Client: My target is 7,8-dihydroneopterin aldolase from Bacteroidota. The site sets a greasy, proline-rich loop beside charged helices, so a nanobody must cover nonpolar surface without stranding charges.

Target: MLTVHLEDLVFHAHHGVYSGESAVGNSFQVSLSVSYDEENIKLNDLQNVINYEELYNIVKKRMAIPMPLLEEVAESIIRKIRHEYAKIKKVSITILKLNAPIEGIHGKVGITLTKKFD

Starting nanobody: QVQLVESGGGLVQAGGSLRLSCTASGRTSSIKGLAWFRQAPGKEREFLATVYPKGDRIYYMDSVKGRFTISRDKGKNTVYLQMDSLKPEDTAVYYCTAMLDYGLWFDYWGQGTQVTVSS

Backbone model:
């Protein structure tokens, strides 16, 4: 099982349901892992390896369009990755708001969505 | 499949208004979101506004908030962009896009409509 990692990518984006939150935007930290079987794949051949630059572009494009819920952002990214790469066995994405304006919270808050495929 | 056609662009003087339309055809029942972008010459496409039919949630970029209004007509599968107080820097090709199943938001674009704002 080979896993491609994109870790701690930072985006400024306008996701959320609160008017002040969506208008001003927030910084978001995104981590993504994509796993697939490397059997019969020549790892020195870029055509047979899932390209992390392509994965980054999927995330970047999705983060550019606001959505109400981070769960919907995550689902959209996973579905796009699965559409582009049919051989994927597992995708996991974590999306965290940095400096969320929640009383008593001084850290990162967000979600992780994980999908497995047969 | 979904096809998107923009219309309503043209030449307008600064301070004027235009209303753009984007009509969707094909498998439109799968549309979960609609958005407007623009692209000025030599620049990347810029997000402007989006509407999500579920819950009627609307988002604007700060640069157009208060001047542009996104709306839709459920019966005609049409999204509109009302653009008021137009400025020369609003000159661009305006595009609409749709979000469907499988995260195909960025794969369905119209051909674009030109908006030119003269001083």
């Amino acid at each position: 099982m080979l896993t491609v990692h994109l870790e701690d990518l930072v985006f400024h984006a306008h996701h959320g349901v609160y008017s002040g939150e969506s208008a001003v935007g927030n910084s978001f930290q995104v981590s993504l892992s994509v796993s697939y079987d490397e059997e019969n794949i020549k790892l020195n051949d870029l055509q047979n390896v899932i390209n992390y630059e392509e994965l980054y572009n999927i995330v970047k494009k999705r983060m550019a369009i606001p959505m109400p819920l981070l769960e919907e952002v995550a689902e959209s990214i996973i579905r796009k990755i699965r559409h582009e790469y049919a051989k994927i066995k597992k995708v996991s994405i974590t999306i965290l708001k940095l400096n969320a304006p929640i009383e008593g919270i001084h850290g990162k808050v967000g979600i992780t969505l994980t999908k497995k495929f047969d | 499949q979904v096809q998107l056609v923009e219309s309503g662009g043209g030449l307008v003087q600064a301070g004027g208004s235009l209303r753009l339309s984007c009509t969707a055809s094909g498998r439109t029942s799968s549309i979960k979101g609609l958005a407007w972008f623009r692209q000025a010459p030599g620049k990347e496409r810029e997000f402007l506004a989006t509407v999500y039919p579920k819950g009627d949630r609307i988002y604007y970029m700060d640069s157009v908030k208060g001047r542009f209004t996104i709306s839709r007509d459920k019966g005609k599968n049409t999204v509109y962009l009302q653009m008021d107080s137009l400025k020369p820097e609003d000159t661009a090709v305006y595009y609409c896009t749709a979000m469907l199943d499988y995260g195909l938001w960025f794969d369905y674009w119209g051909q674009g409509t030109q908006v030119t704002v003269s001083s």

Consultant: All structures and binding outcomes here are computed predictions, not measurements. Numbering is sequential along each chain. Each round changes the nanobody's parent sequence, the best so far, which stays in place unless I say otherwise.

Client: Gly103 in CDR3 only grazes the target's Ser76, Arg79 and Lys80. Would aspartate in place of Gly103 compromise the binder's hold?

Consultant: Unlikely; the predicted hold tightens greatly, and this becomes the parent sequence. Asp103 merely brushes Arg79, so direct contact explains little. The loop may settle differently: the binder's Leu104 moves from the target's His83 to Glu75 and Ser76, and the binder's Lys32 gains a salt bridge to the target's Glu72.

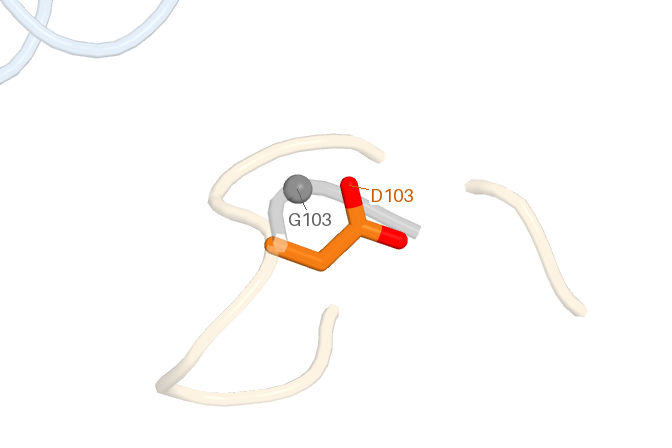
Aspartate in place of Gly103, with the old binder laid onto the new pose; close-ups show old side chains gray, new ones orange and target residues blue, though none is near enough here. Dashes in these pictures mark polar contacts in a single prediction; some don't hold up in repeat predictions, and the text doesn't count them.

Client: Lys32 in CDR1 has that salt bridge, and Tyr102 in CDR3 hydrogen-bonds through its backbone to the target's Arg79. Would tyrosine in place of Lys32, with aspartate in place of Tyr102, give me a better binder?

Consultant: Yes, a better predicted binder, and both changes carry forward. Tyr32 both hydrogen-bonds to Glu72 and lies against it, while Asp102 keeps the backbone bond. Added packing or an acid near Arg79 could help; this round cannot separate them.

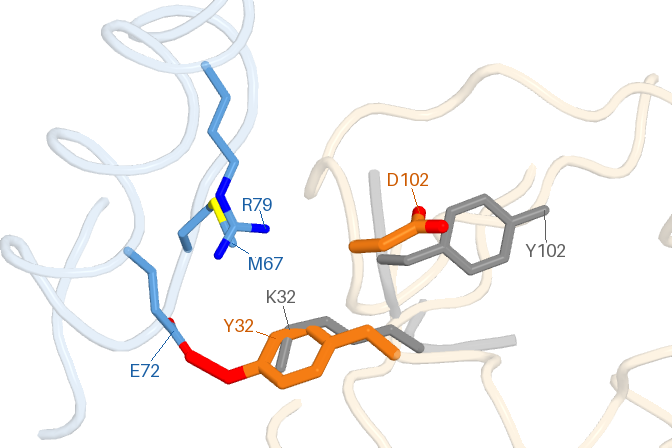
Tyrosine in place of Lys32 and aspartate in place of Tyr102, with target Met67, Glu72 and Arg79.

Client: Leu104 in CDR3 now rests on the target's Glu72 and makes a backbone hydrogen bond to its Arg62. Should tyrosine in place of Leu104 keep, gain or lose binding?

Consultant: It is likely to keep it. Tyr104 retains both contacts and also reaches the target's Met67, Glu75 and Ser76. The ring apparently fits, but touching more brings no predicted gain.

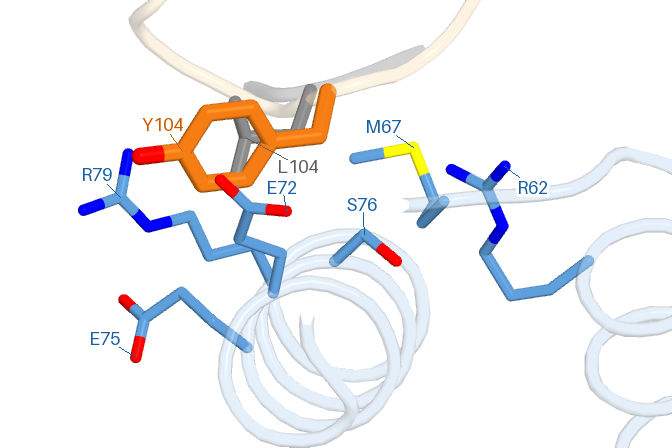
Tyrosine in place of Leu104, with target Arg62, Met67, Glu72, Glu75 and Ser76.

Client: Tyr59 in CDR2 hydrogen-bonds to the target's Gly16 backbone and contacts Ser22, Pro66 and Pro68. Asp107 in CDR3 hardly reaches the target's Lys80. Does leucine in place of Tyr59, with glutamate in place of Asp107, strengthen or weaken the complex?

Consultant: It weakens the modelled complex, although Glu107 forms a salt bridge with Lys80. Leu59 still covers the prolines but has no hydroxyl for Gly16, and the binder's Tyr52 loses its packing against Pro66. Those losses may outweigh an exposed ion pair.

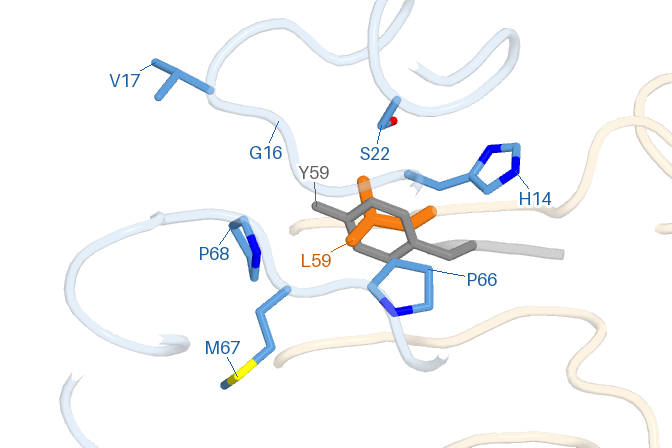
Leucine in place of Tyr59, with target Gly16, Ser22, Pro66 and Pro68.

Client: Tyr52, also in CDR2, hydrogen-bonds to the target's Pro66 backbone and covers Pro66, Met67 and Pro68, alongside Tyr59. Is leucine in place of Tyr52, with arginine in place of Tyr59, bad news?

Consultant: Yes, very bad news for predicted binding. No reliable pose emerges, so there are no new contacts to read. Aromatic rings stack well on proline, and removing both plausibly undoes the grip on this loop.

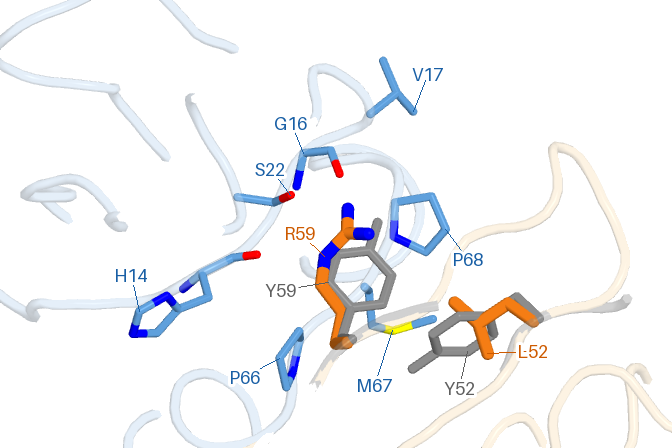
Leucine in place of Tyr52 and arginine in place of Tyr59, laid onto the earlier pose, with target Gly16, Pro66, Met67 and Pro68.

Client: Trp105 in CDR3 lies among the target's Ile58, Lys61, Arg62, Ser76 and Lys80, hydrogen-bonding to the Ser76 backbone. Does tyrosine in place of Trp105 leave affinity intact?

Consultant: No, predicted affinity drops. Tyr105 bonds to the Ile58 backbone instead and loses Lys61 and Ser76, while the binder's Tyr32 stops packing against Glu72. The smaller ring may fill this space less well, at least in this parent sequence.

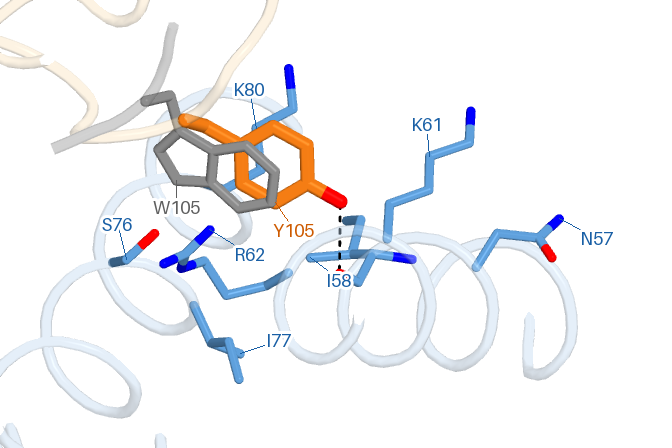
Tyrosine in place of Trp105, with target Ile58, Lys61, Arg62, Ser76 and Lys80.

Client: Gly55 in CDR2 has no lasting contact, and Met99 in CDR3 touches the target's Met67. Would tyrosine in place of Gly55, with glutamate in place of Met99, compromise the hold?

Consultant: Unlikely; the predicted hold stays about the same. Tyr55 reaches the target's Pro68 and Leu69 and hydrogen-bonds to Glu72. Glu99 trades Met67 for a salt bridge with Arg62, and the binder's Trp105 lets go of Ser76. Gains and losses may cancel.

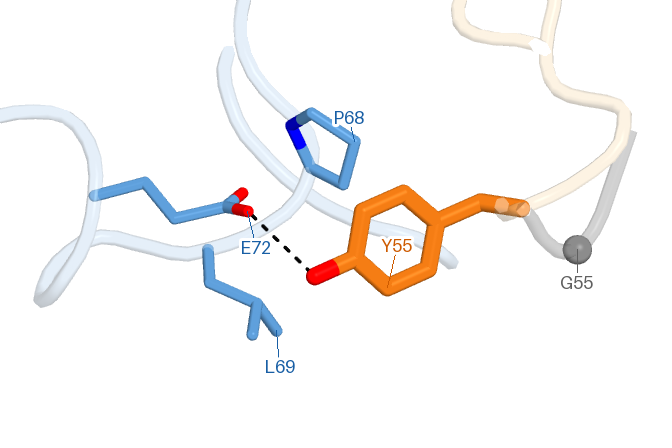
Tyrosine in place of Gly55, with target Pro68, Leu69 and Glu72.

Client: Gly55 is still free, then, and Asp103 only skims the target's Ser76 and Arg79. Would arginine in place of Gly55, with asparagine in place of Asp103, give me a better binder?

Consultant: Yes, a better one by prediction, and both enter the parent sequence. Arg55 lies along the target's Pro68 and Leu69 and forms a salt bridge with Glu72, suiting a spot where grease meets acid. Asn103 remains peripheral. Arginine looks the likelier contributor, but neither change is isolated.

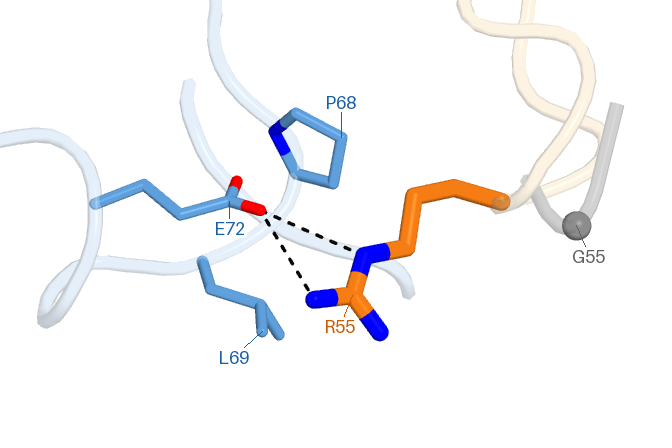
Arginine in place of Gly55, with target Pro68, Leu69 and Glu72.

Client: Tyr59 still bonds to the target's Gly16 and covers Ser22 and Pro66 through Pro68. Should leucine in place of Tyr59, alone, keep, gain or lose binding?

Consultant: It is likely to lose binding. Leu59 touches only the target's Val17 and Pro66, and the binder's Arg57 slips off Val17. Nonpolar bulk seems insufficient without tyrosine's reach and hydroxyl.

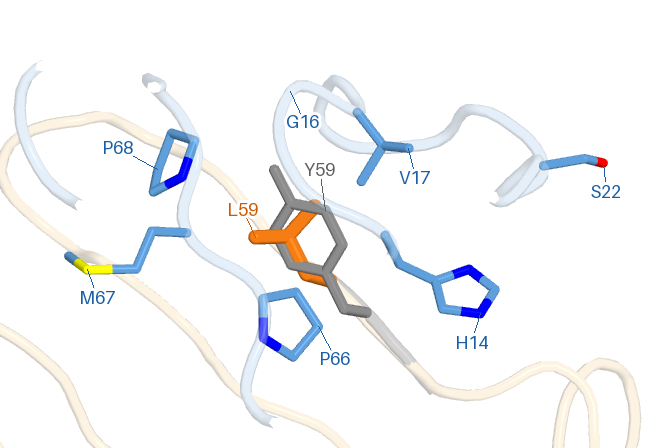
Leucine in place of Tyr59, with target Gly16, Val17, Pro66 and Pro68.

Client: Tyr32 and Arg55 both engage the target's Glu72. Does lysine in place of Tyr32, with tyrosine in place of Arg55, strengthen or weaken the complex?

Consultant: It weakens it in the prediction. Lys32 takes over the salt bridge, and Tyr55 hydrogen-bonds to Glu72 while covering Pro68 and Leu69. The binder's Arg57 loses Pro68. Glu72 still has a cation and a tyrosine, so their placement probably matters.

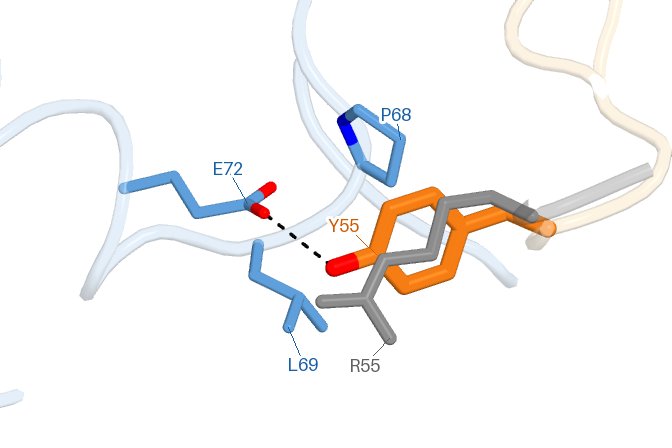
Tyrosine in place of Arg55, with target Pro68, Leu69 and Glu72.

Client: Tyr59 spans the target's Gly16 and prolines, and Leu104 rests against its Glu72. Is histidine in place of Tyr59, with aspartate in place of Leu104, bad news?

Consultant: Yes, predicted binding falls sharply, with no dependable pose. Histidine may be too short to reach Gly16, and aspartate could repel Glu72. Either might be responsible.

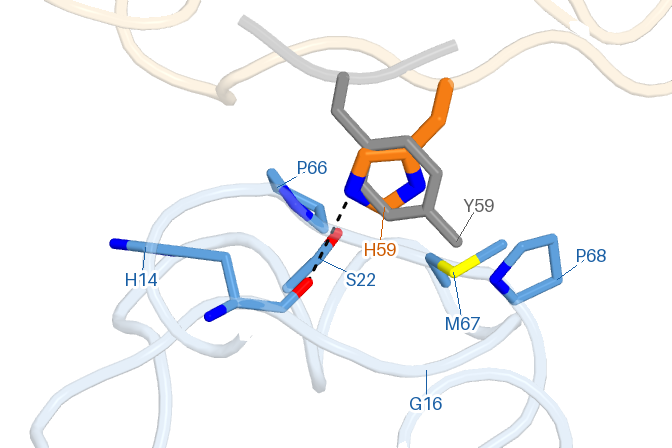
Histidine in place of Tyr59, with target Gly16, Ser22, Pro66 and Pro68.

Client: Tyr52 still bonds to the target's Pro66 backbone and covers Pro66 through Pro68. Does leucine in place of Tyr52, alone, leave affinity intact?

Consultant: No, predicted affinity drops steeply. Leu52 keeps only Pro68. The binder's Tyr32, Phe47 and Arg55 also lose packing against the target's Glu72, Ile65 and Leu69, respectively, suggesting that Tyr52 positions much of the interface.

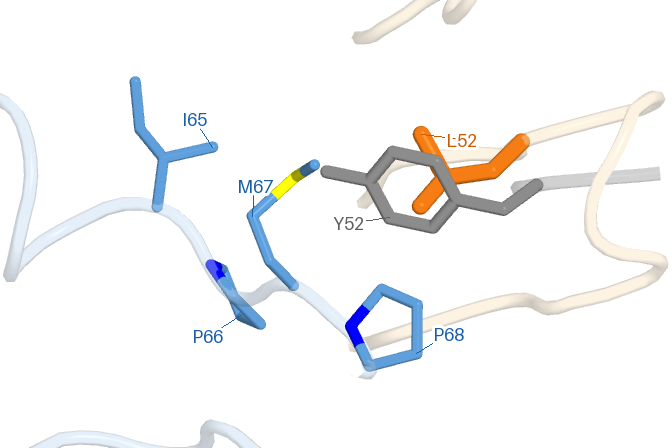
Leucine in place of Tyr52, with target Ile65, Pro66, Met67 and Pro68.

Client: Tyr59 holds the target's Gly16 and prolines, while Trp105 sits between its helices, bonded to Ser76. Would methionine in place of Tyr59, with tyrosine in place of Trp105, compromise the hold?

Consultant: Yes, severely, according to the prediction. Met59 covers Pro66 through Pro68 but loses Gly16 and Ser22, and Tyr105 bonds to Ile58 rather than Ser76. The binder's Tyr32, Tyr52 and Arg55 all shed some packing, so the changes may loosen the interface broadly.

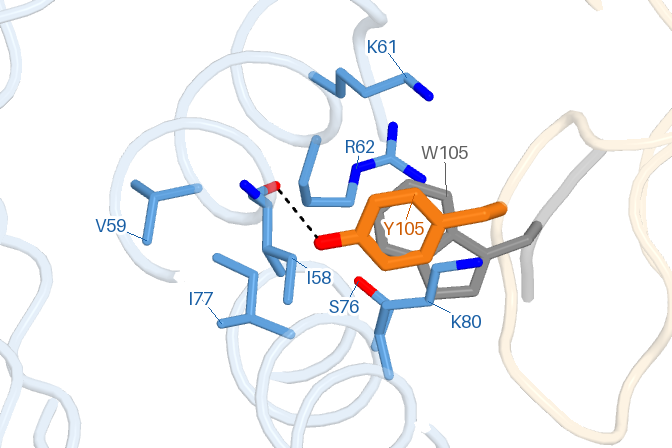
Tyrosine in place of Trp105, with target Ile58, Lys61, Arg62, Ser76 and Lys80.

Client: Tyr32 presses against the target's Glu72 and hydrogen-bonds to it. Would alanine in place of Tyr32 give me a better binder?

Consultant: No, a worse predicted binder. Ala32 makes no lasting contact, and the binder's Arg55 and Leu104 lose packing against Leu69 and Glu72, respectively. Tyrosine probably supports these neighbors as well as binding the acid.

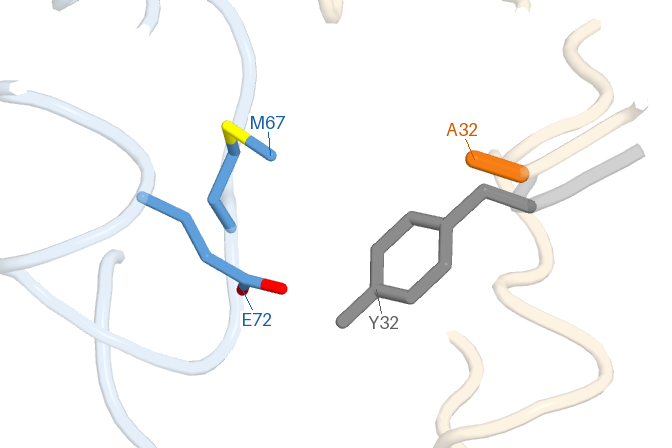
Alanine in place of Tyr32, with target Met67 and Glu72.

Client: Trp105 still contacts the target's Ile58, Lys61, Arg62, Ser76 and Lys80. Should tyrosine in place of Trp105, alone in this parent sequence, keep, gain or lose binding?

Consultant: It is likely to keep it. Tyr105 shifts to Arg79 and Lys80, and the binder's Leu104 moves to Ser76. The contacts do not explain why the earlier cost disappears. The result suggests that Met59, alone or in combination, drives the large loss seen with that pair.

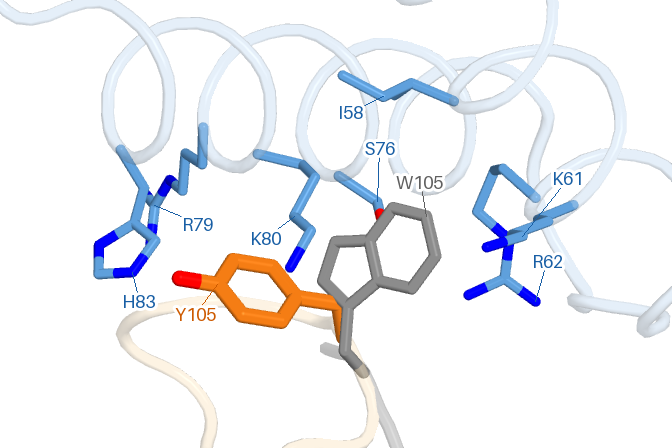
Tyrosine in place of Trp105, with target Arg79 and Lys80 among the surrounding residues.

Client: Leu104 lies against the target's Glu72, its backbone bonded to Arg62. Does histidine in place of Leu104 strengthen or weaken the complex?

Consultant: It greatly weakens the modelled complex, leaving no trustworthy pose. Since tyrosine is tolerated, size is an unlikely cause. This position may need more nonpolar surface than histidine or aspartate offers.

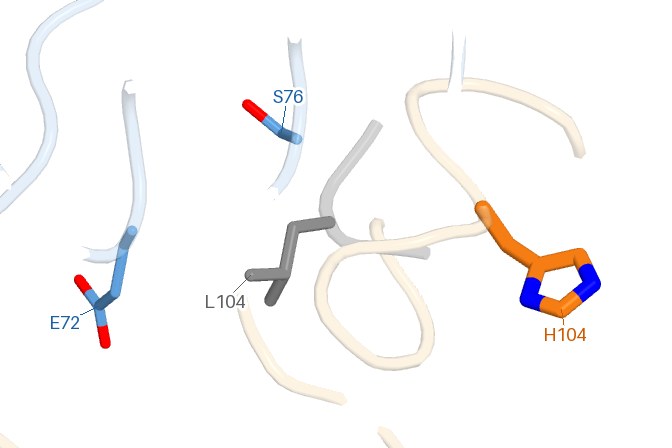
Histidine in place of Leu104, laid onto the earlier pose, with target Glu72 and Ser76.

Client: Which design comes out best?

Consultant: The one carrying Tyr32, Arg55, Asp102 and Asn103. It is predicted to bind far better than the starting nanobody, with moderate confidence in its interface.

Sequence: QVQLVESGGGLVQAGGSLRLSCTASGRTSSIYGLAWFRQAPGKEREFLATVYPKRDRIYYMDSVKGRFTISRDKGKNTVYLQMDSLKPEDTAVYYCTAMLDDNLWFDYWGQGTQVTVSS

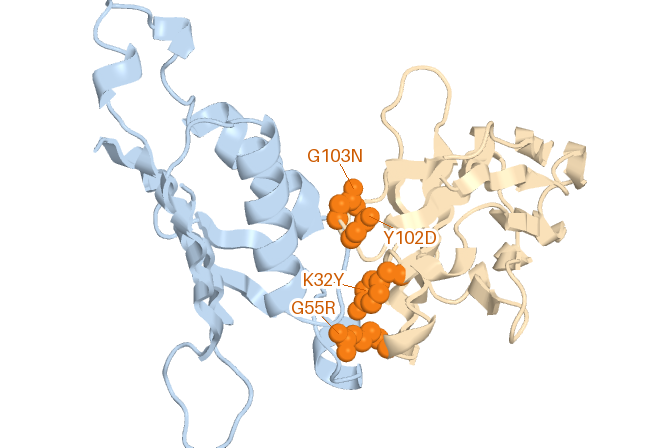
The whole final complex, target pale blue and binder pale orange, with side chains that differ from the start as orange spheres.

Client: What does this target want from a binder?

Consultant: The predictions favor tyrosines at binder positions 52 and 59, with rings against the target's prolines and hydrogen bonds to its backbone. Around the target's Glu72, they favor Tyr32 with Arg55. The binder's Phe37, Phe47 and Phe106 cover the target's Ile65, though none is varied here.

In CDR3, they favor leucine or tyrosine at 104 and an aromatic at 105, where tryptophan is the safer choice. Aspartate or asparagine at 103 appears preferable to glycine, despite little direct contact.

They argue against replacing either CDR2 tyrosine, trimming Tyr32 to alanine, or putting histidine, and probably aspartate, at 104. Extra contacts or salt bridges alone do not reliably improve predicted binding.